Target, a nuclear transport factor 2 family protein from Pseudomonadota: MNESANVEMVQRLYADFGRGDIPPILAALDPKVEWINAGSNIITYAGTRHGSAQAREFFATLDASVEVRTFEPREYIAQGDRVVALGRWTGRVKATGREYASDWAMAWTIRNGRVTAFRSYEDTEAMAAAFTA
Starting design, an antibody Fv with a heavy and a light chain: VH: DVQLQESGPSLVKPSQTLSLTCSVTGDSINISFWSWIRKFPGNRLEYMGYVTRSGGTEYNPSLKSRISITRDTSKNQYYLDLNSVTTEDTATYYCANIFSNYWGQGTLVTVSA VL: DIVLTQSPATLSVTPGNSVSLSCRASQSDYTAYHWYQQKSHESPRLLIKYDDIRASGIPSRFSGSGSGTDFTLSINSVETEDFGMYFCQQDSGIFFTFGGGTKLEIK

Co-folded model of the target and the binder:
């Protein structure tokens, strides 16, 4: 268990996301990963997903639904096998044309060099409003 | 819309390298697994592998020693090289992004002396 | 290595009847399964994604179900346009395997 190594891993995953390079992110996931994005059904990418193939569906849905303008991890807190990142993102919902901005937190669980759980937290009221026509 | 088209030789001799090109037209897919799939004469499908926009690859383990998938983003093309072919490599080859349901029309490649 | 066994290899059916096509995996993982149709002289067509979600434009007579190692494609009231090959595909996120296929043919 190495908290510094876990933070560095999460930082690499965010760098991969920033480049749009999703396969390395998926390769880092445990086959039984729990992948959770909070929000109601109006937020198209929200929901609970099991395994790497369903986690890929999150990334595909996100890309189809929003134009991410900025994605900014700011702070990292680690304890044991958990990493919590805090940050902010901005963008535009493609279907509505509405702009959004949200602070976020993302909780990562890393065991044996693999992500076993991911959960995002964000301003789901702001996101739901942006998805509303 | 996105269109994919295979091009390359229809006949390759055993022990040579089979080389195919996939040309992609239309708006690009932001998350893309640029894939090659082949269909054998018995109607069996085999997923061969993919390349990503950043150049990352994953290959079917049965082909890993002799397959290479590359891309040229400036031309919006990606390529299959399959080394040391035998008659068992005779198949219809498809380029595809199967998760977005974009498929080329397929090109038959016969490996024959 | 995961092995997908599709059964039956050939299924003869009279149009209007309903059928079920089976796909069985040699191992149970938290993976996804997709179903494809391939008619003569056409490229494969995605029917069902992520076990039970119909792809865009696919008629409601097609449905997918299953969990663990056993997955089923159901076609209610088969139409003459439905004859052809059907493939399941196991998807681990970064590795993909096709089943051997089921041929659906007119009885």
């Amino acid at each position: 268990m190495n908290e510094s190594a876990n933070v560095e891993m999460v930082q690499r995953l965010y760098a991969d996301f920033g480049r749009g390079d999703i396969p390395p992110i998926l390769a880092a996931l445990d086959p039984k990963v729990e992948w959770i994005n909070a929000g109601s059904n109006i937020i198209t990418y929200a929901g609970t997903r099991h395994g790497s193939a369903q986690a890929r569906e999150f990334f595909a849905t996100l890309d189809a639904s929003v134009e991410v303008r900025t994605f900014e991890p700011r702070e990292y807190i680690a304890q044991g096998d958990r990493v919590v990142a805090l940050g902010r993102w901005t963008g535009r919902v493609k279907a509505t044309g509405r702009e959004y901005a949200s602070d976020w937190a993302m909780a990562w669980t890393i065991r044996n060099g693999r992500v076993t759980a991911f959960r995002s937290y964000e301003d789901t009221e702001a996101m739901a409003a942006a998805f509303t026509a | 819309d996105v269109q994919l088209q295979e091009s390359g030789p229809s006949l390759v001799k055993p022990s040579q390298t089979l080389s195919l090109t996939c040309s992609v037209t239309g708006d690009s897919i932001n998350i893309s697994f640029w894939s090659w799939i082949r269909k054998f004469p018995g109607n069996r499908l085999e997923y061969m592998g993919y390349v990503t926009r950043s150049g990352g690859t994953e290959y079917n383990p049965s082909l890993k020693s002799r397959i290479s998938i590359t891309r040229d983003t400036s031309k919006n093309q990606y390529y299959l090289d399959l080394n040391s072919v035998t008659t068992e490599d005779t198949a219809t080859y498809y380029c595809a992004n199967i998760f977005s349901n974009y498929w080329g029309q397929g090109t038959l490649v016969t490996v024959s002396a | 290595d995961i092995v997908l066994t599709q059964s039956p290899a050939t299924l003869s059916v009279t149009p209007g009847n309903s059928v079920s096509l089976s796909c069985r995996a040699s191992q149970s993982d938290y993976t996804a399964y997709h179903w494809y149709q391939q008619k003569s002289h056409e490229s494969p067509r995605l029917l069902i994604k992520y076990d039970d979600i119909r792809a865009s434009g696919i008629p409601s007579r097609f449905s997918g179900s299953g969990s663990g190692t056993d997955f089923t494609l159901s076609i209610n009231s088969v139409e003459t346009e439905d004859f052809g090959m059907y493939f399941c595909q196991q998807d681990s996120g970064i590795f993909f395997t096709f089943g051997g296929g089921t041929k659906l043919e007119i009885k």

Where does the antibody sit? Mostly on helices of the target, where I22, P23, L26 and A27 offer a greasy surface beside the charged residues R56, E57 and D63. In the starting design, heavy I31 touches target I22 and D63, heavy F33 covers target L26 and R56, and heavy T52 rests on target P23. Light D91 forms a salt bridge with target R56, which light Y50 also hydrogen-bonds. Residues are numbered sequentially along each chain.

Are these results measured? No: a structure prediction model computes both the structures and the binding outcomes, and whether any design really binds is unknown.

Each change below is made to the working design, meaning the best one so far.

What do heavy N30T/I31V, two neighboring changes in CDR-H1, do to the starting design?

Result: A large predicted loss, so the starting design stays the working design. Before the change, heavy I31 touches target I22 and D63, while heavy N30 only grazes target D63 and K94. Afterward the model settles on no clear placement, so there are no new contacts to compare. Valine is smaller than isoleucine, which may weaken the grip on I22, but the two changes are not separated.

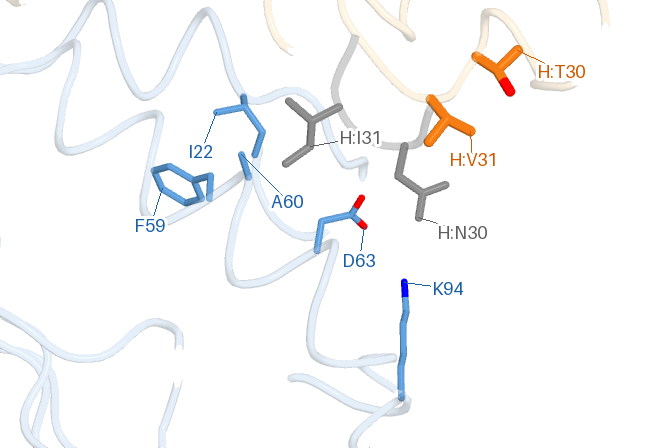
Heavy I31V/N30T, old side chains gray and new ones orange, with target I22, F59, A60, D63 and K94 in blue. These views use one predicted model apiece and draw its polar contacts as dashes; the text goes by what most predictions agree on, which may be fewer bonds.

What does heavy T52P do in CDR-H2?

Result: This design is predicted to bind far worse, and it is not kept. Threonine at this position rests on target P23; with proline, the model finds no trustworthy arrangement. Proline is more rigid and lacks threonine's hydroxyl, and either difference may matter.

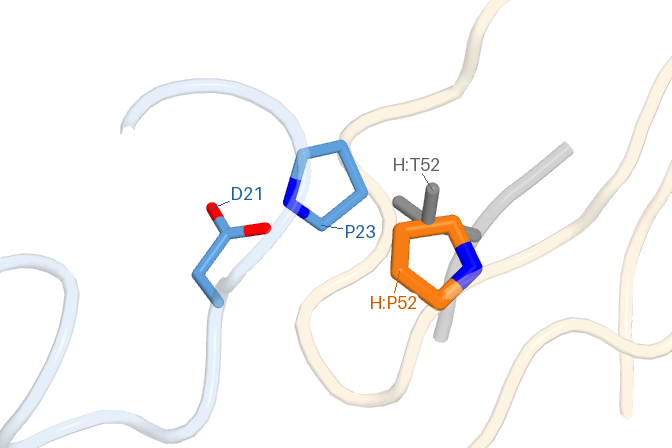
Heavy T52P beside target D21 and P23.

What if heavy F99I in CDR-H3 is joined by light Y50P in CDR-L2?

Result: Again a large predicted loss, and the working design is unchanged. Heavy F99 lies against target R56, while light Y50 touches target A53 and E57 and hydrogen-bonds R56. No reliable pose replaces these contacts. Proline cannot supply tyrosine's hydroxyl or aromatic ring, a likely handicap, though the pair leaves each change's share unknown.

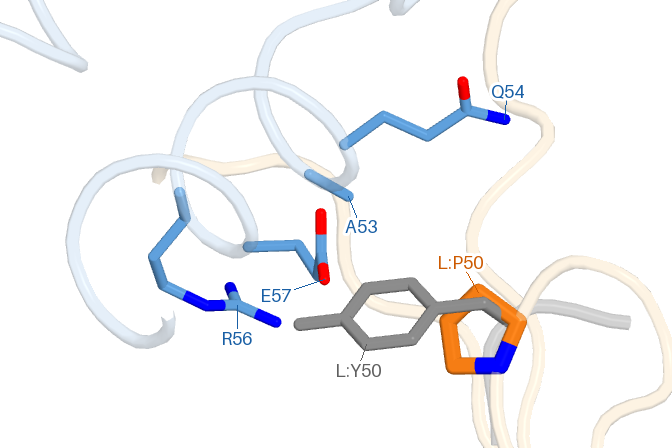
Light Y50P beside target A53, Q54, R56 and E57.

Does light A32Y, in CDR-L1, alter binding?

Result: No real predicted change, so the working design stays. Alanine makes only slight contact with target A53. Tyrosine reaches target H50 instead, touching it and hydrogen-bonding its backbone. Elsewhere, light K49 gains a salt bridge with target E57, and light Y50 a hydrogen bond to the backbone of A53. The contacts do not explain why these additions bring no benefit.

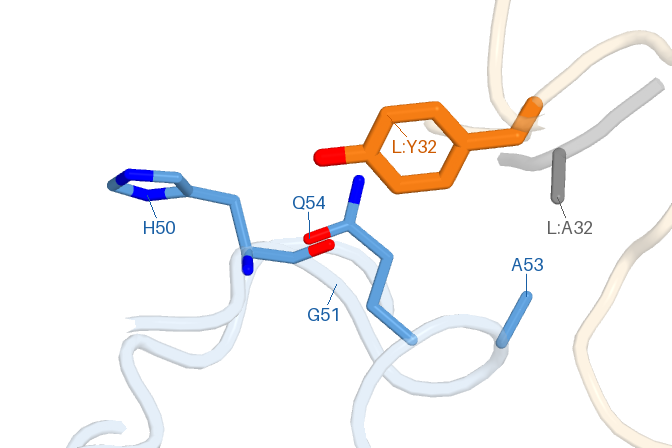
Light A32Y beside target H50, G51, A53 and Q54.

What about light A32I/D91Y, which alters CDR-L1 and CDR-L3 together?

Result: The pair is predicted to bind far worse and is dropped. Light D91 starts with a salt bridge to target R56 and a contact with A53; the modelled variant has no dependable pose. Tyrosine carries no negative charge to pair with R56, a plausible cause, but light A32I could also contribute.

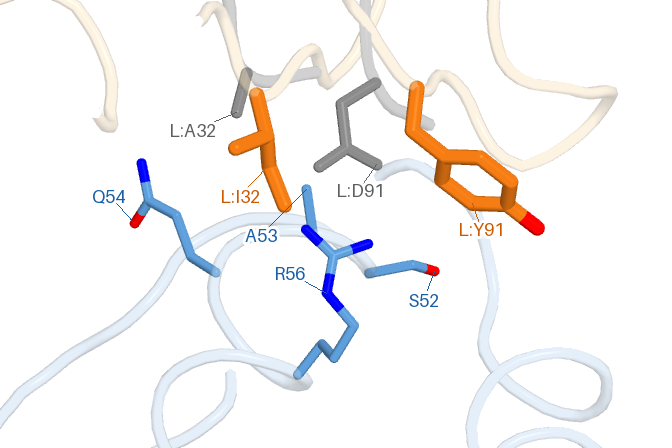
Light D91Y/A32I beside target S52, A53, Q54 and R56.

How does heavy I31V fare when combined with heavy F99K?

Result: Another large predicted loss leaves the working design as it was. The old isoleucine touches target I22 and D63, and the old phenylalanine lies on R56. The new placement is too uncertain to read. Lysine would bring positive charge toward positively charged R56, which may be unfavorable, but the two effects cannot be divided.

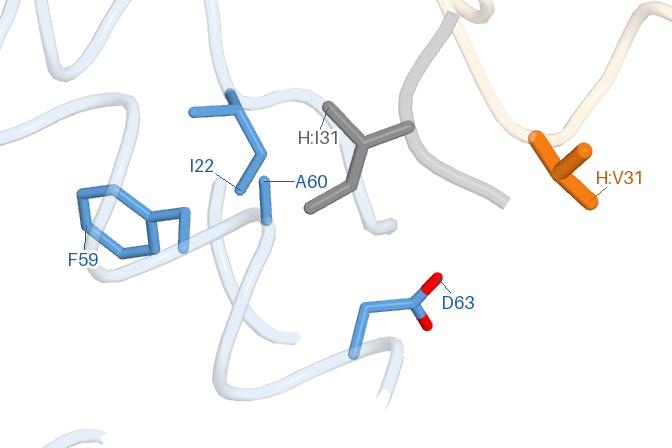
Heavy I31V beside target I22, F59, A60 and D63.

What does light A32P do?

Result: A predicted gain, and this becomes the working design. Where alanine hardly meets target A53, proline makes a fuller contact with it. Light Y50 also gains a hydrogen bond to target E57, while light D91 loses its touch on A53. Proline's larger nonpolar surface probably suits the small, nonpolar A53.

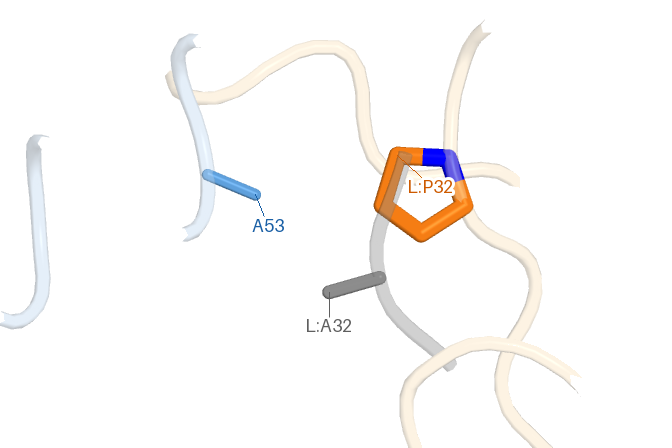
Light A32P beside target A53.

Can the working design take heavy T52M/light Y50L?

Result: No, the loss is predicted to be large, and the pair is not carried forward. Heavy methionine keeps threonine's contact with target P23 and adds I22, but threonine's hydrogen bond to D21 goes. Light leucine keeps only a contact with Q54, where tyrosine also meets A53 and E57 and hydrogen-bonds both E57 and the A53 backbone. The whole pose shifts. Leucine cannot make tyrosine's side-chain hydrogen bonds, which may account for part of the loss.

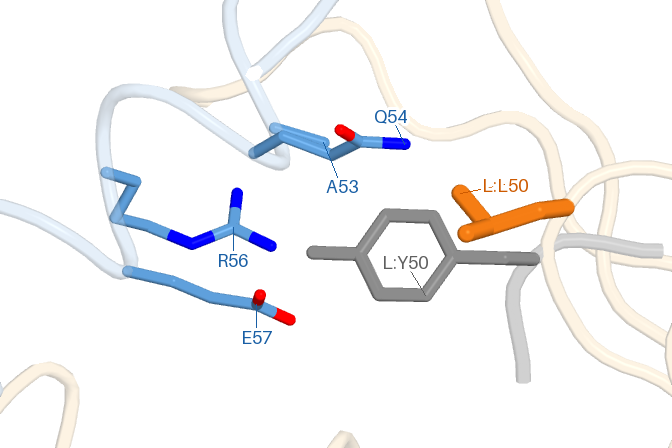
Light Y50L beside target A53, Q54, R56 and E57.

And light Y50V/G93D?

Result: This design is also predicted to bind far worse, so the working design stands. Light Y50 begins with its contacts to target A53, Q54 and E57, and light G93 with a backbone hydrogen bond to R56. The model offers no firm pose for the variant. Valine, like leucine, lacks tyrosine's hydroxyl and ring, but the aspartate may share the blame.

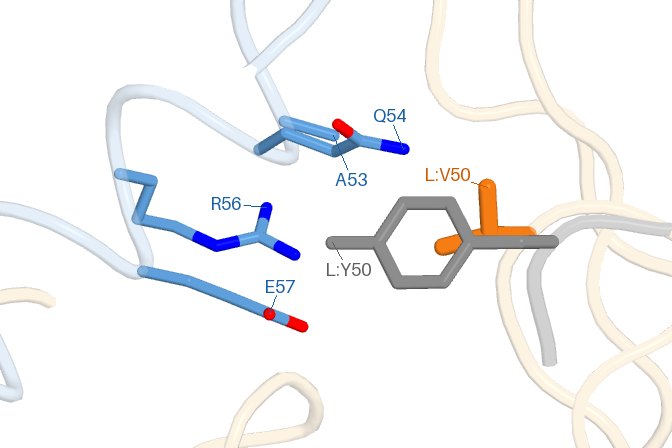
Light Y50V beside target A53, Q54, R56 and E57.

What happens when heavy F99D is made alone?

Result: It is predicted to bind better and becomes the working design. Phenylalanine lies against target R56; aspartate still touches R56 and adds a salt bridge to it. There are costs, since the new negative charge sits near that of target E57, and heavy F33 leaves P23. Opposite charge facing R56 is the likely benefit.

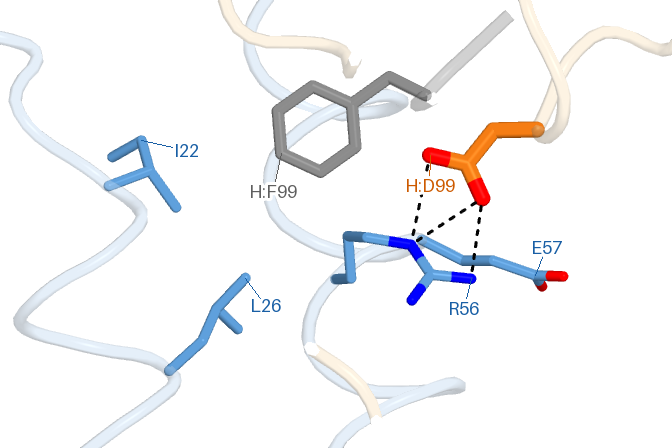
Heavy F99D beside target I22, L26, R56 and E57.

What do heavy I31Y/S32F do together in CDR-H1?

Result: A predicted gain, and both changes are carried forward. Isoleucine's contacts with target I22, F59, A60 and D63 vanish, and tyrosine makes no lasting contact of its own. Phenylalanine takes over next door, covering I22, A60 and D63 where serine only brushed A60. Heavy F33 reaches A60 and heavy S54 reaches G20, while heavy T52 leaves P23 and heavy D99 moves off R56. The larger aromatic surface at heavy 32 may help, though this design alone cannot assign the credit.

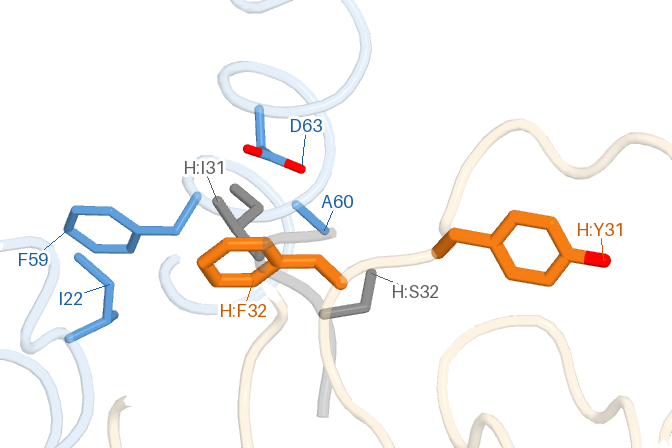
Heavy I31Y/S32F beside target I22, F59, A60 and D63.

What if the new phenylalanine is cut back with heavy F32A?

Result: A predicted loss, so the phenylalanine remains in the working design. Alanine keeps only a faint contact with target D63 and gives up I22 and A60. The pose moves: heavy R53 loses its salt bridge with D63, while heavy F33 and T52 return to P23. Losing the aromatic ring probably matters, since alanine is far too small to cover the same patch.

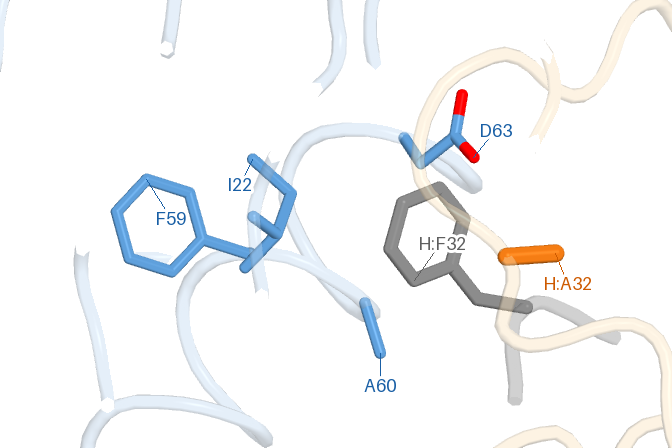
Heavy F32A beside target I22, F59, A60 and D63.

Do heavy I29D in CDR-H1 and light S92L in CDR-L3 help as a pair?

Result: Yes, a predicted gain, and the pair enters the working design. Heavy isoleucine touches nothing steadily; aspartate comes only marginally near target D63 and K94. Light 92 keeps its backbone hydrogen bond to S52 whichever side chain it carries, and light I94 loses P23. These contacts do not explain the gain, nor show which change earns it.

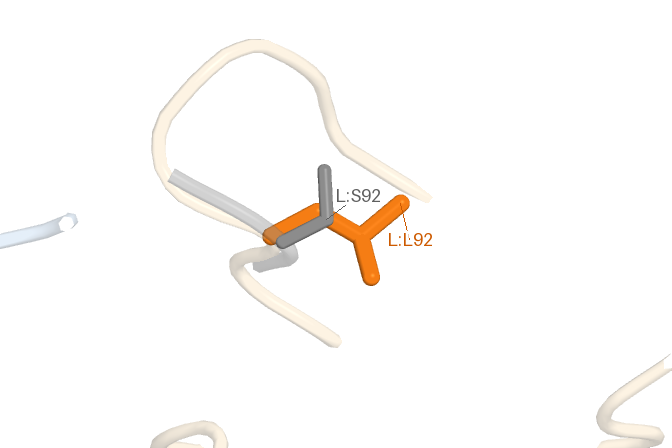
Light S92L, with no target residue close enough to be drawn.

What does heavy G56R do in CDR-H2?

Result: A large predicted loss, and the glycine stays. Glycine merely skims target G20, D21 and P23, whereas arginine lies on D21, P23 and P24 and forms a salt bridge with D21. Heavy D99 also regains a salt bridge with R56. In exchange, heavy F33 leaves A60 and heavy S54 loses its hydrogen bond to the G20 backbone. The bulky arginine may disturb its neighbors, but the contacts do not account for so large a drop.

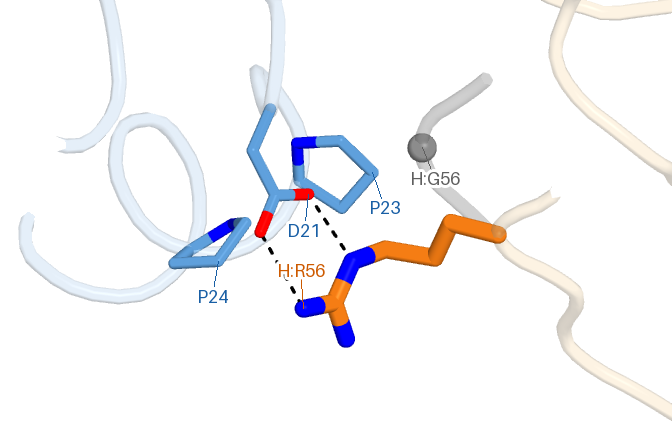
Heavy G56R beside target D21, P23 and P24.

What does light G93L do in CDR-L3?

Result: It is predicted to bind far worse, so the working design is unchanged. The backbone hydrogen bond to target R56 survives, and leucine adds contacts with L26, S52 and R56. Yet heavy F33 leaves A60, and heavy S54 loses its hydrogen bond to the G20 backbone. Leucine's bulk, where glycine has no side chain, may be what upsets the fit.

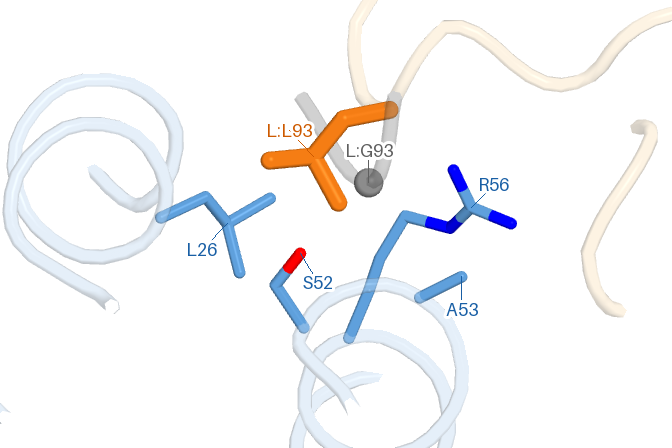
Light G93L beside target L26, S52, A53 and R56.

Does heavy F32A fare differently in the current working design?

Result: No, it again brings a predicted loss, and the phenylalanine is kept. Contacts with target I22 and A60 disappear, leaving a slight one with D63. Heavy R53 loses its salt bridge with D63, and heavy F33 leaves A60. Heavy Y31 gains F17, and the backbone of heavy N30 hydrogen-bonds D63, but heavy D29 now sits near D63, which has the same charge. Loss of aromatic surface remains the likely reason.

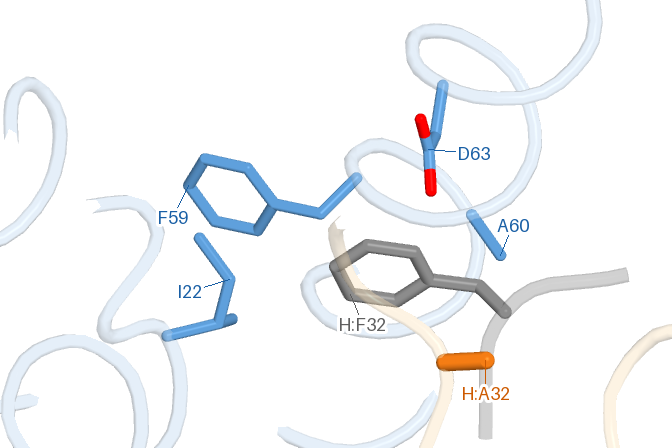
Heavy F32A in the later design, beside target I22, F59, A60 and D63.

Which design is best overall? The one carrying heavy I29D/I31Y/S32F/F99D and light A32P/S92L, which is predicted to bind far better than the start: VH: DVQLQESGPSLVKPSQTLSLTCSVTGDSDNYFFWSWIRKFPGNRLEYMGYVTRSGGTEYNPSLKSRISITRDTSKNQYYLDLNSVTTEDTATYYCANIDSNYWGQGTLVTVSA VL: DIVLTQSPATLSVTPGNSVSLSCRASQSDYTPYHWYQQKSHESPRLLIKYDDIRASGIPSRFSGSGSGTDFTLSINSVETEDFGMYFCQQDLGIFFTFGGGTKLEIK

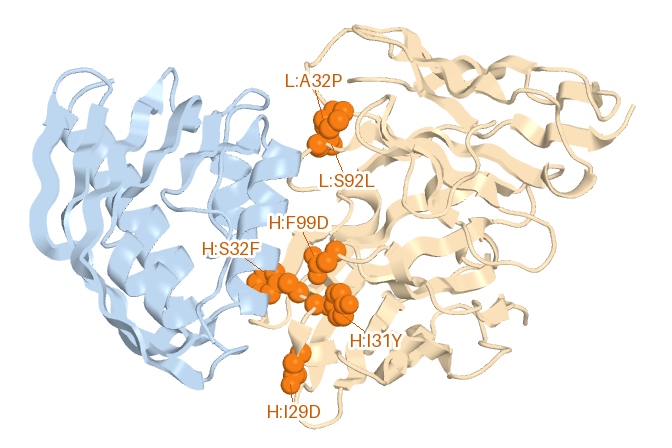
The whole final complex, target pale blue and binder pale orange, with side chains that differ from the start as orange spheres.

What does this target want from a binder? The predictions favor an aromatic side chain at heavy 32, over target I22, A60 and D63; cutting it to alanine costs binding in two backgrounds. Heavy F33 adds to this greasy contact, and heavy R53 pairs with D63, though neither is tested directly.

Around target R56, negative charge looks useful. Heavy F99D helps on its own, although heavy D99 rests on A60 in the final pose. Light D91 keeps its salt bridge with R56, and its one replacement, tyrosine, fails alongside another change.

At light 50, tyrosine is the safe choice: proline, leucine and valine all accompany large losses, though always with a second change. Light 32 favors compact proline; tyrosine there is neutral, and isoleucine is tested only in a failing pair.

The predictions advise against bulk at light G93 or heavy G56, even when it adds contacts, and against proline at heavy T52. The benefit of heavy I29D/light S92L is best kept as a pair, its cause unknown.